Changing a minibinder against a bacterial Rrf2 family regulator

The target is a bacterial transcriptional regulator of the Rrf2 family. Its site is mostly helical, drawing on residues near the N-terminus and from the C-terminal half of the chain.

Target sequence: MKVLNKETDYAVRALISLGMKPDGWVSAKVISGEQAIPYQFLRRILQELIRSGLVESKEGAGGGVRLGKNPAEIGVAEVIEIFQGKVQISECMFRKQLCSNRANCVLRHEIMRIERMVSSEFAKVTIGKLIDDLKAVEAMKG

Starting binder, 67 residues in three helices: SEEARELYDPDSPIPFRERIRIVVFRRVLRQLEREAAAGGARARLAFRAFREFFEDFVPAVDPRKHQ

Predicted structure:
């Protein structure tokens, strides 16, 4: 079952960690410690993010990784696609209603509209937005 | 914010993918509620259909509701 894909969860955490440090190169070991991600698993995730252009790497002393894009431009949908392929976030929300013999054009039309609304709202979720939300949660603890 | 609490609850047994879905669905539900309040049988139909879906969805993805 692919419902519990740890790669995507850890990838989002890694991107958030990097977005909070926009001015420099960050070692994978720092990210592993901060986000409680097993180091070898994180290295594999970072390789995929580098291949996709979301993360940049630099070898040698003073090297590490950093975001390859503005976090406000990195969509969570795009991260999910890297590790899980193209996945519809709204998958069959109304399967019972659409498959019913009682389905009518009005209900079917409204369901399609709702699916478009869901897709539109999902597209607005970015790493930058998650960083802002996380900072708000941390402020509530203070 | 309720969205921040949903997404970043360190103790949540709900997978991140599903937590994102809950946040997105709640935003859509509130928009449909506003449309239904503005009137029309079609808008009320849409709101009730999606509310019914959402009320079933959250327990279905929360492992705590299966214990």

No affinities were measured: all structures and outcomes here are computed predictions. Each variant was made from the best design so far, called the reference, and compared with it.

1. E3Q, in binder helix 1, raised predicted affinity. The glutamate had sat near the like-charged D133 of the target, whereas glutamine only brushed K129 and D133. Removing that repulsion probably helped, and this variant became the reference.

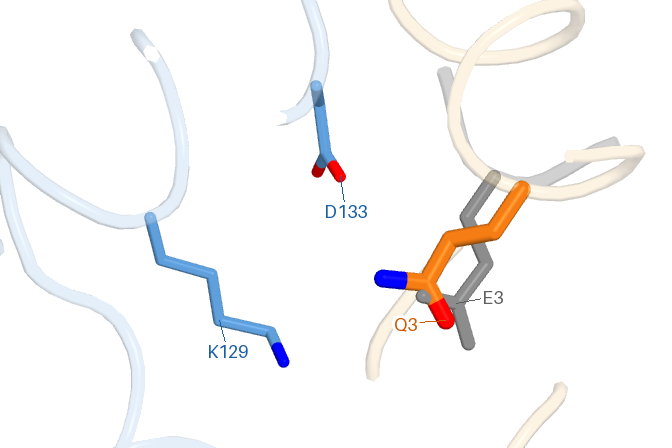
E3Q beside target K129 and D133, with the old side chain gray, the new one orange and target residues blue. Only one of the repeated predictions is pictured each time, with dashes for its possible hydrogen bonds; the discussion ignores those that don't recur across predictions.

2. With E18Q, in helix 2, predicted binding was weaker. Glutamate had hydrogen-bonded to the backbone of target L4, but glutamine made no lasting contact. A carboxylate may be the better partner for that stretch of backbone. The reference kept E18.

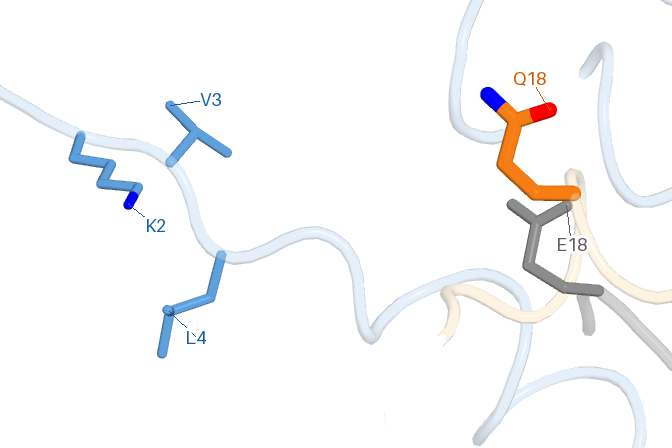
E18Q with target K2, V3 and L4.

3. F16R, also in helix 2, lowered predicted affinity. The phenylalanine had rested against target R13 and I16. Arginine formed a salt bridge with target D9 but brought its positive charge close to R13, and the bridge apparently did not repay the repulsion and lost packing. F16 stayed.

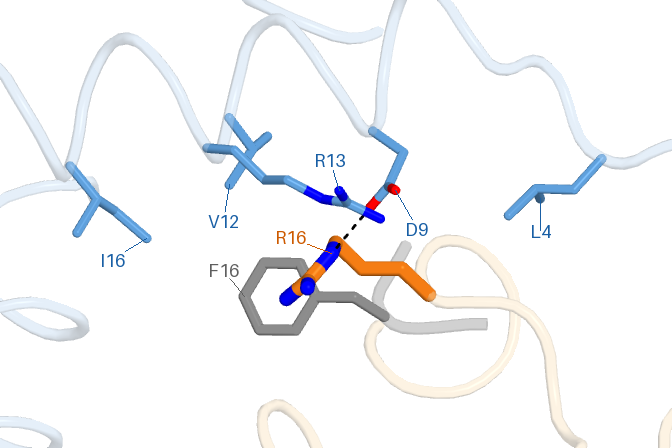
F16R among target D9, V12, R13 and I16.

4. Y8F, F16S and L45V, one change in each helix, together gave weaker predicted binding. The binder shifted on the target. F8 lay against target V12, V76 and L130, away from the tyrosine's packing partners D133, L134 and V137. S16 left target R13 and I16 to touch T8 and hydrogen-bond to D9, while V45 still met L107. With so much moving, no single change could be blamed, and none was kept.

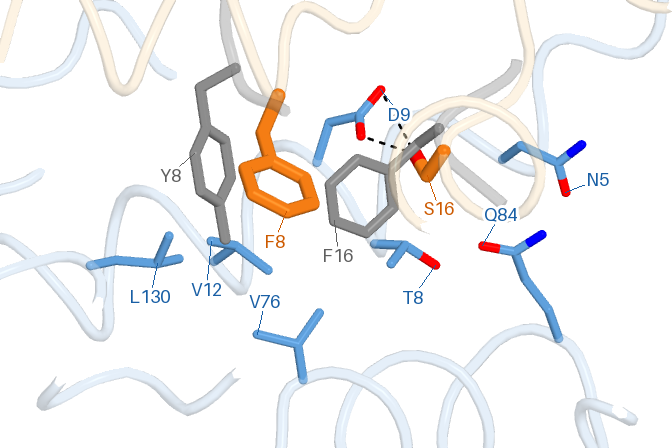
Y8F and F16S with target T8, D9, V12, V76 and L130, the old binder laid onto the new pose.

5. Predicted affinity was lower with Y8D. Tyrosine had covered target D133, L134 and V137 and hydrogen-bonded to the backbone of L130, while aspartate only grazed L134. A short, charged side chain seemed a poor substitute for a ring on this largely greasy patch, so Y8 remained.

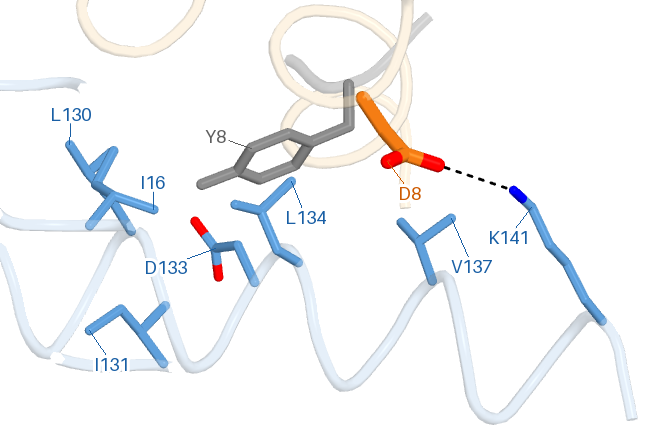
Y8D with target L130, D133, L134 and V137.

6. L45M, F53V and D56E, all in helix 3, weakened predicted binding. Methionine kept the leucine's contact with target L107. V53 lay against target F94, Q97 and L98 rather than M93, and position 56 swapped a faint contact with K96 for one with Q97. Losing the ring at 53 may have mattered, but it was not tested alone. The reference stood.

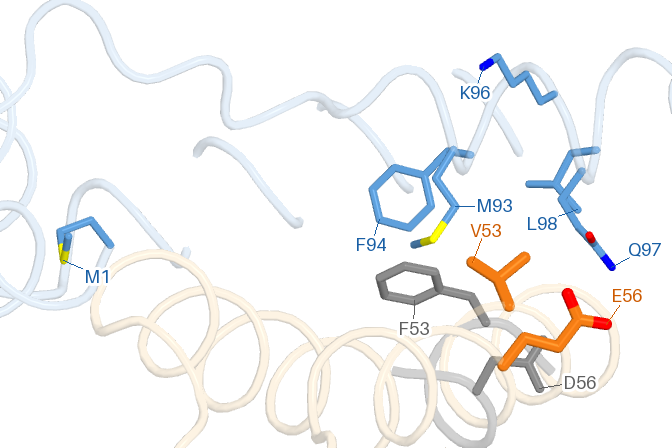
F53V and D56E near target M93, F94, K96, Q97 and L98.

7. F50L, in helix 3, came out lower in predicted affinity. Phenylalanine had spanned target M93, F94, I114 and V118, whereas leucine reached only I114. Leucine is hydrophobic too, which suggested that this spot needed the size and shape of the ring. The change was dropped.

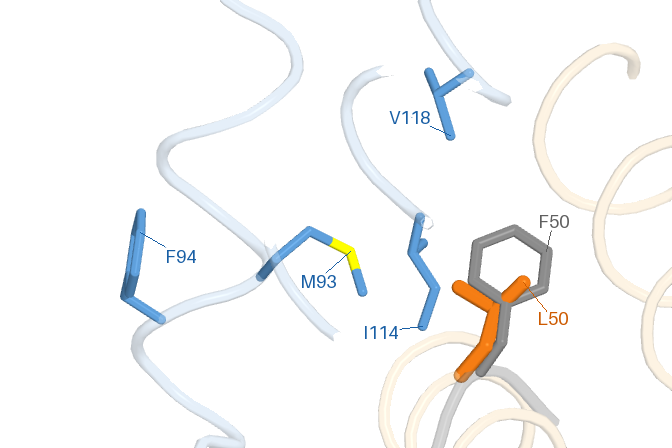
F50L with target M93, F94, I114 and V118.

8. For E18F, predicted binding was weaker. The hydrogen bond to the backbone of target L4 disappeared, and the ring found no stable contact in return. An amide and an aromatic had now both lost that bond, pointing to it as the likely value of E18, which was retained.

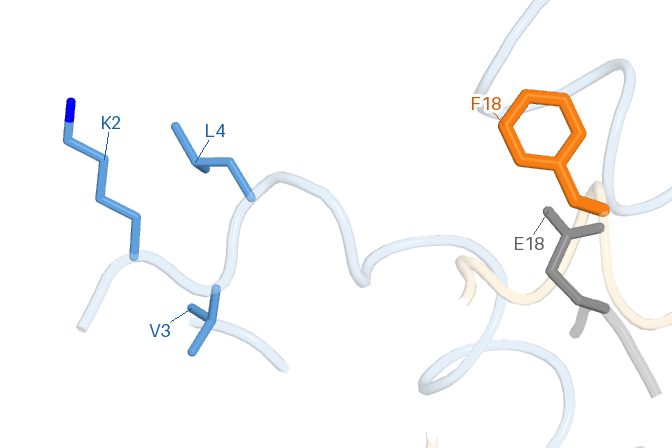
E18F beside target K2, V3 and L4.

9. A4G, R27K and A46P, spread over the three helices, reduced predicted affinity. Glycine gave up the alanine's packing on target D133, and lysine lost the arginine's salt bridge with target E121. Proline still sat against target E110. Glycine and proline also tend to destabilize helices, so there were several plausible causes. All three changes were discarded.

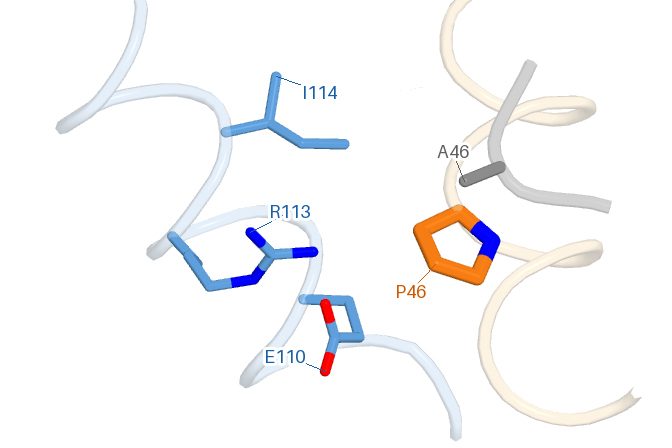
A46P with target E110, R113 and I114.

10. Combining Y8E, R17K and A49M made predicted binding weaker. E8 held on to target L134 but lost the tyrosine's other contacts. Binder R17 had lain along target L4, N5 and D9 and hydrogen-bonded to the L4 backbone, whereas lysine merely skimmed Q84. Position 49 moved from target F94 to L107, with which binder L45 lost contact. The result echoed Y8D without isolating position 8, and nothing carried forward.

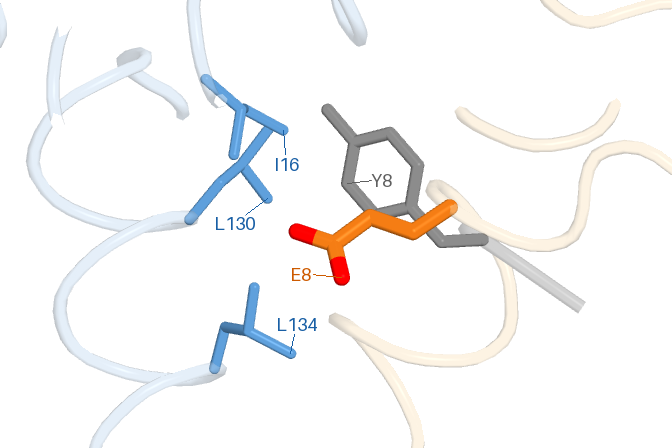
Y8E with target I16, L130 and L134, the old binder laid onto the new pose.

11. L45V alone lowered predicted affinity. Valine touched target L107 just as leucine had, so the contacts did not explain the loss. Its shorter reach or lower helix propensity might have contributed. L45 stayed.

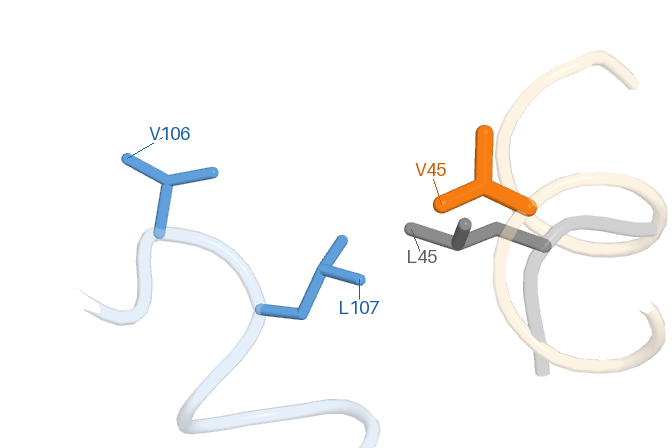
L45V next to target V106 and L107.

12. R17I, in helix 2, strengthened predicted binding. Isoleucine gave up the arginine's hydrogen bond to target L4 and its contact with N5, but nestled against L4, T8 and D9. The binder backbone at positions 16 and 17 now hydrogen-bonded to target D9, while binder E18 gained packing on L4 and I20 on L130. A compact hydrophobic side chain seemed to let this end of the helix sit more snugly. The variant became the reference.

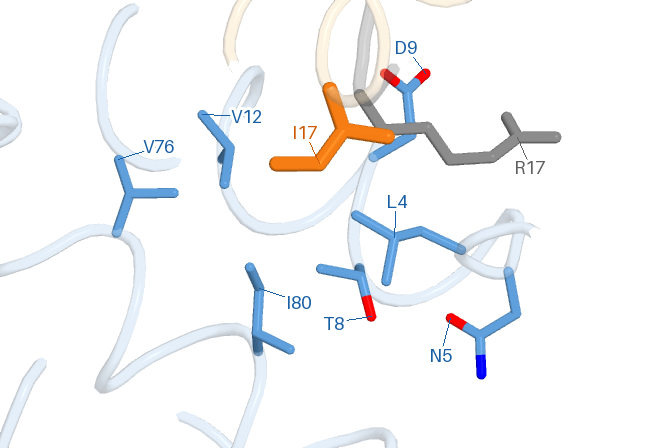
R17I among target L4, N5, T8 and D9.

13. With F16N, F25I and E35D, all in helix 2, predicted affinity was far lower. N16 kept the backbone hydrogen bond to target D9 but lost the ring's packing on V12, R13, I16 and L130. I25 retained only a slight touch on target V118, while D35 preserved the salt bridge with R113. Removing both aromatic rings was the likeliest cause, though their shares could not be separated. The set was rejected.

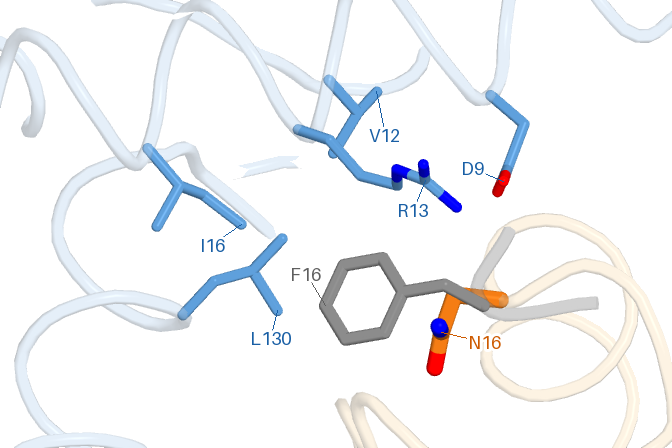
F16N with target D9, V12, R13, I16 and L130.

14. R5A, P59A and K65F together gave higher predicted affinity. Position 5 only brushed target V137 before and after, and neither position 59 in helix 3 nor 65 in the tail had a steady contact. Elsewhere, binder A4 regained packing on target D133, while binder R42 lost a hydrogen bond to H109 and a salt bridge with E110. The contacts offered no clear explanation, and no one change could take the credit. All three entered the reference.

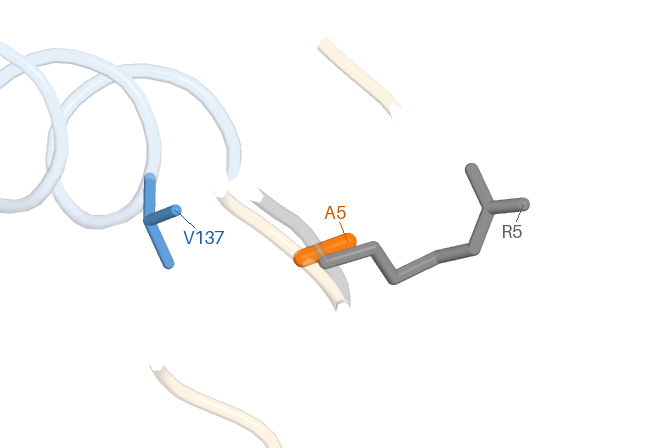
R5A beside target V137.

15. Y8R, P15N and D56W left predicted binding far weaker. R8 still lay against target L134 and V137 and added a salt bridge with E138, but lost the tyrosine's contacts with L130 and D133. N15, in the loop before helix 2, stayed marginal to the interface. W56 settled on target M1 and M93, while binder F53 lost contact with C92. New contacts did not rescue the combination, and it was set aside.

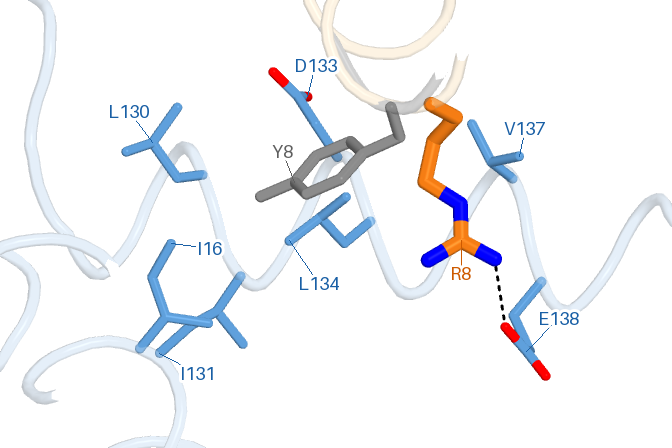
Y8R with target L130, D133, L134, V137 and E138.

16. Predicted affinity fell with I20E, in helix 2. Isoleucine had packed against target F122 and L130. Glutamate kept only L130 and brought its charge near target D133, while neighboring hydrogen bonds from binder Y8 and the F16 backbone vanished. An acid appeared ill suited to a hydrophobic spot with an acidic rim, and I20 remained.

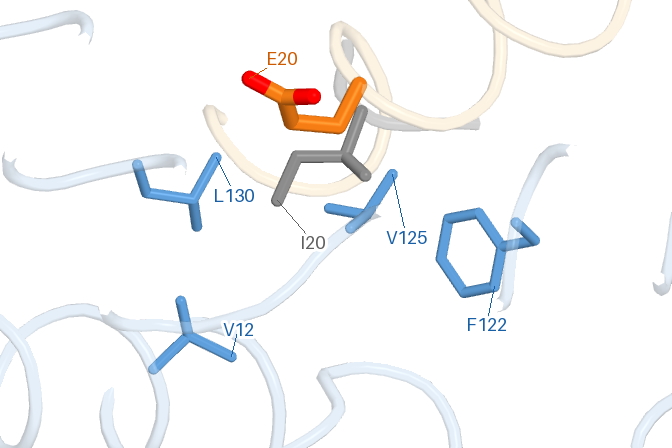
I20E among target V12, F122, V125 and L130.

17. A5L, in helix 1, left predicted affinity about the same. Leucine reached target V137 and M140, where alanine had hardly touched V137. Extra packing at this edge seemed to add little, so the reference kept A5.

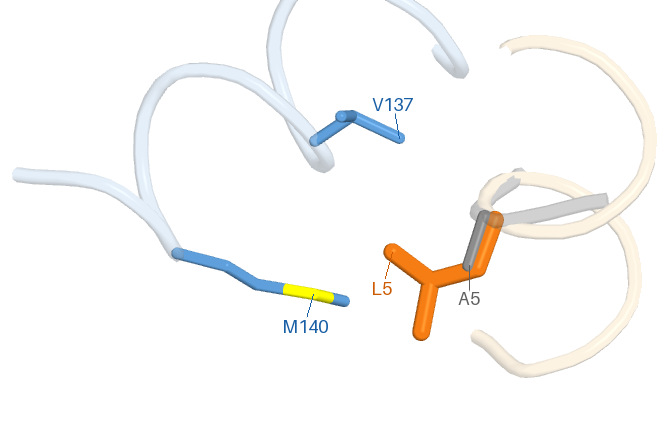
A5L with target V137 and M140.

18. With Y8F alone, predicted binding was essentially unchanged. Phenylalanine stayed against target D133 and L134 but lost V137 and the hydrogen bond to the L130 backbone. Set beside Y8D, this suggested that the ring mattered more than its hydroxyl. The reference kept tyrosine.

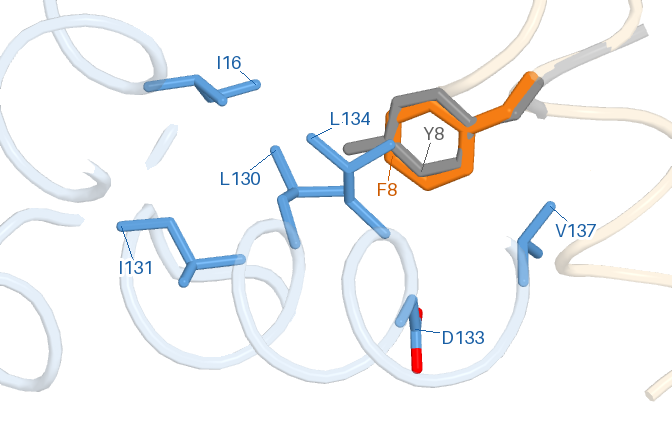
Y8F with target L130, D133, L134 and V137.

The best design overall was variant 14, carrying E3Q, R5A, R17I, P59A and K65F. Its predicted binding was far stronger than that of the starting binder, and its interface was modelled with confidence.

Final sequence: SEQAAELYDPDSPIPFIERIRIVVFRRVLRQLEREAAAGGARARLAFRAFREFFEDFVAAVDPRFHQ

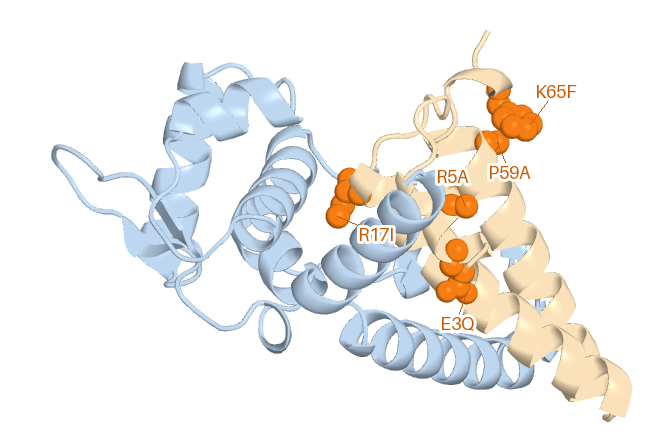
The final complex, with the target pale blue, the binder pale orange and side chains that differ from the start as orange spheres.

For this target, the predictions favored a broad hydrophobic interface with aromatic anchors. The binder did best with a ring at position 8, tyrosine or phenylalanine, against target D133 and L134; with F16 over target V12, R13 and I16; and with F50 across target M93, I114 and V118. Isoleucine suited position 17, by target L4 and T8, and position 20, by F122 and L130. Leucine was preferred to valine at 45, against target L107. Binder V24, F25, V28, L32 and F53 extended the hydrophobic face in the model, but were never changed individually.

Among polar contacts, the predictions favored E18 for its hydrogen bond to the target's L4 backbone. Salt bridges from binder R27 to target E121 and from binder E35 to target R113 were also present, though their worth was not isolated. The computed results argued against acids near target D133, as at binder positions 3 and 20, against charges in place of the rings at 8 and 16, and against shrinking F50.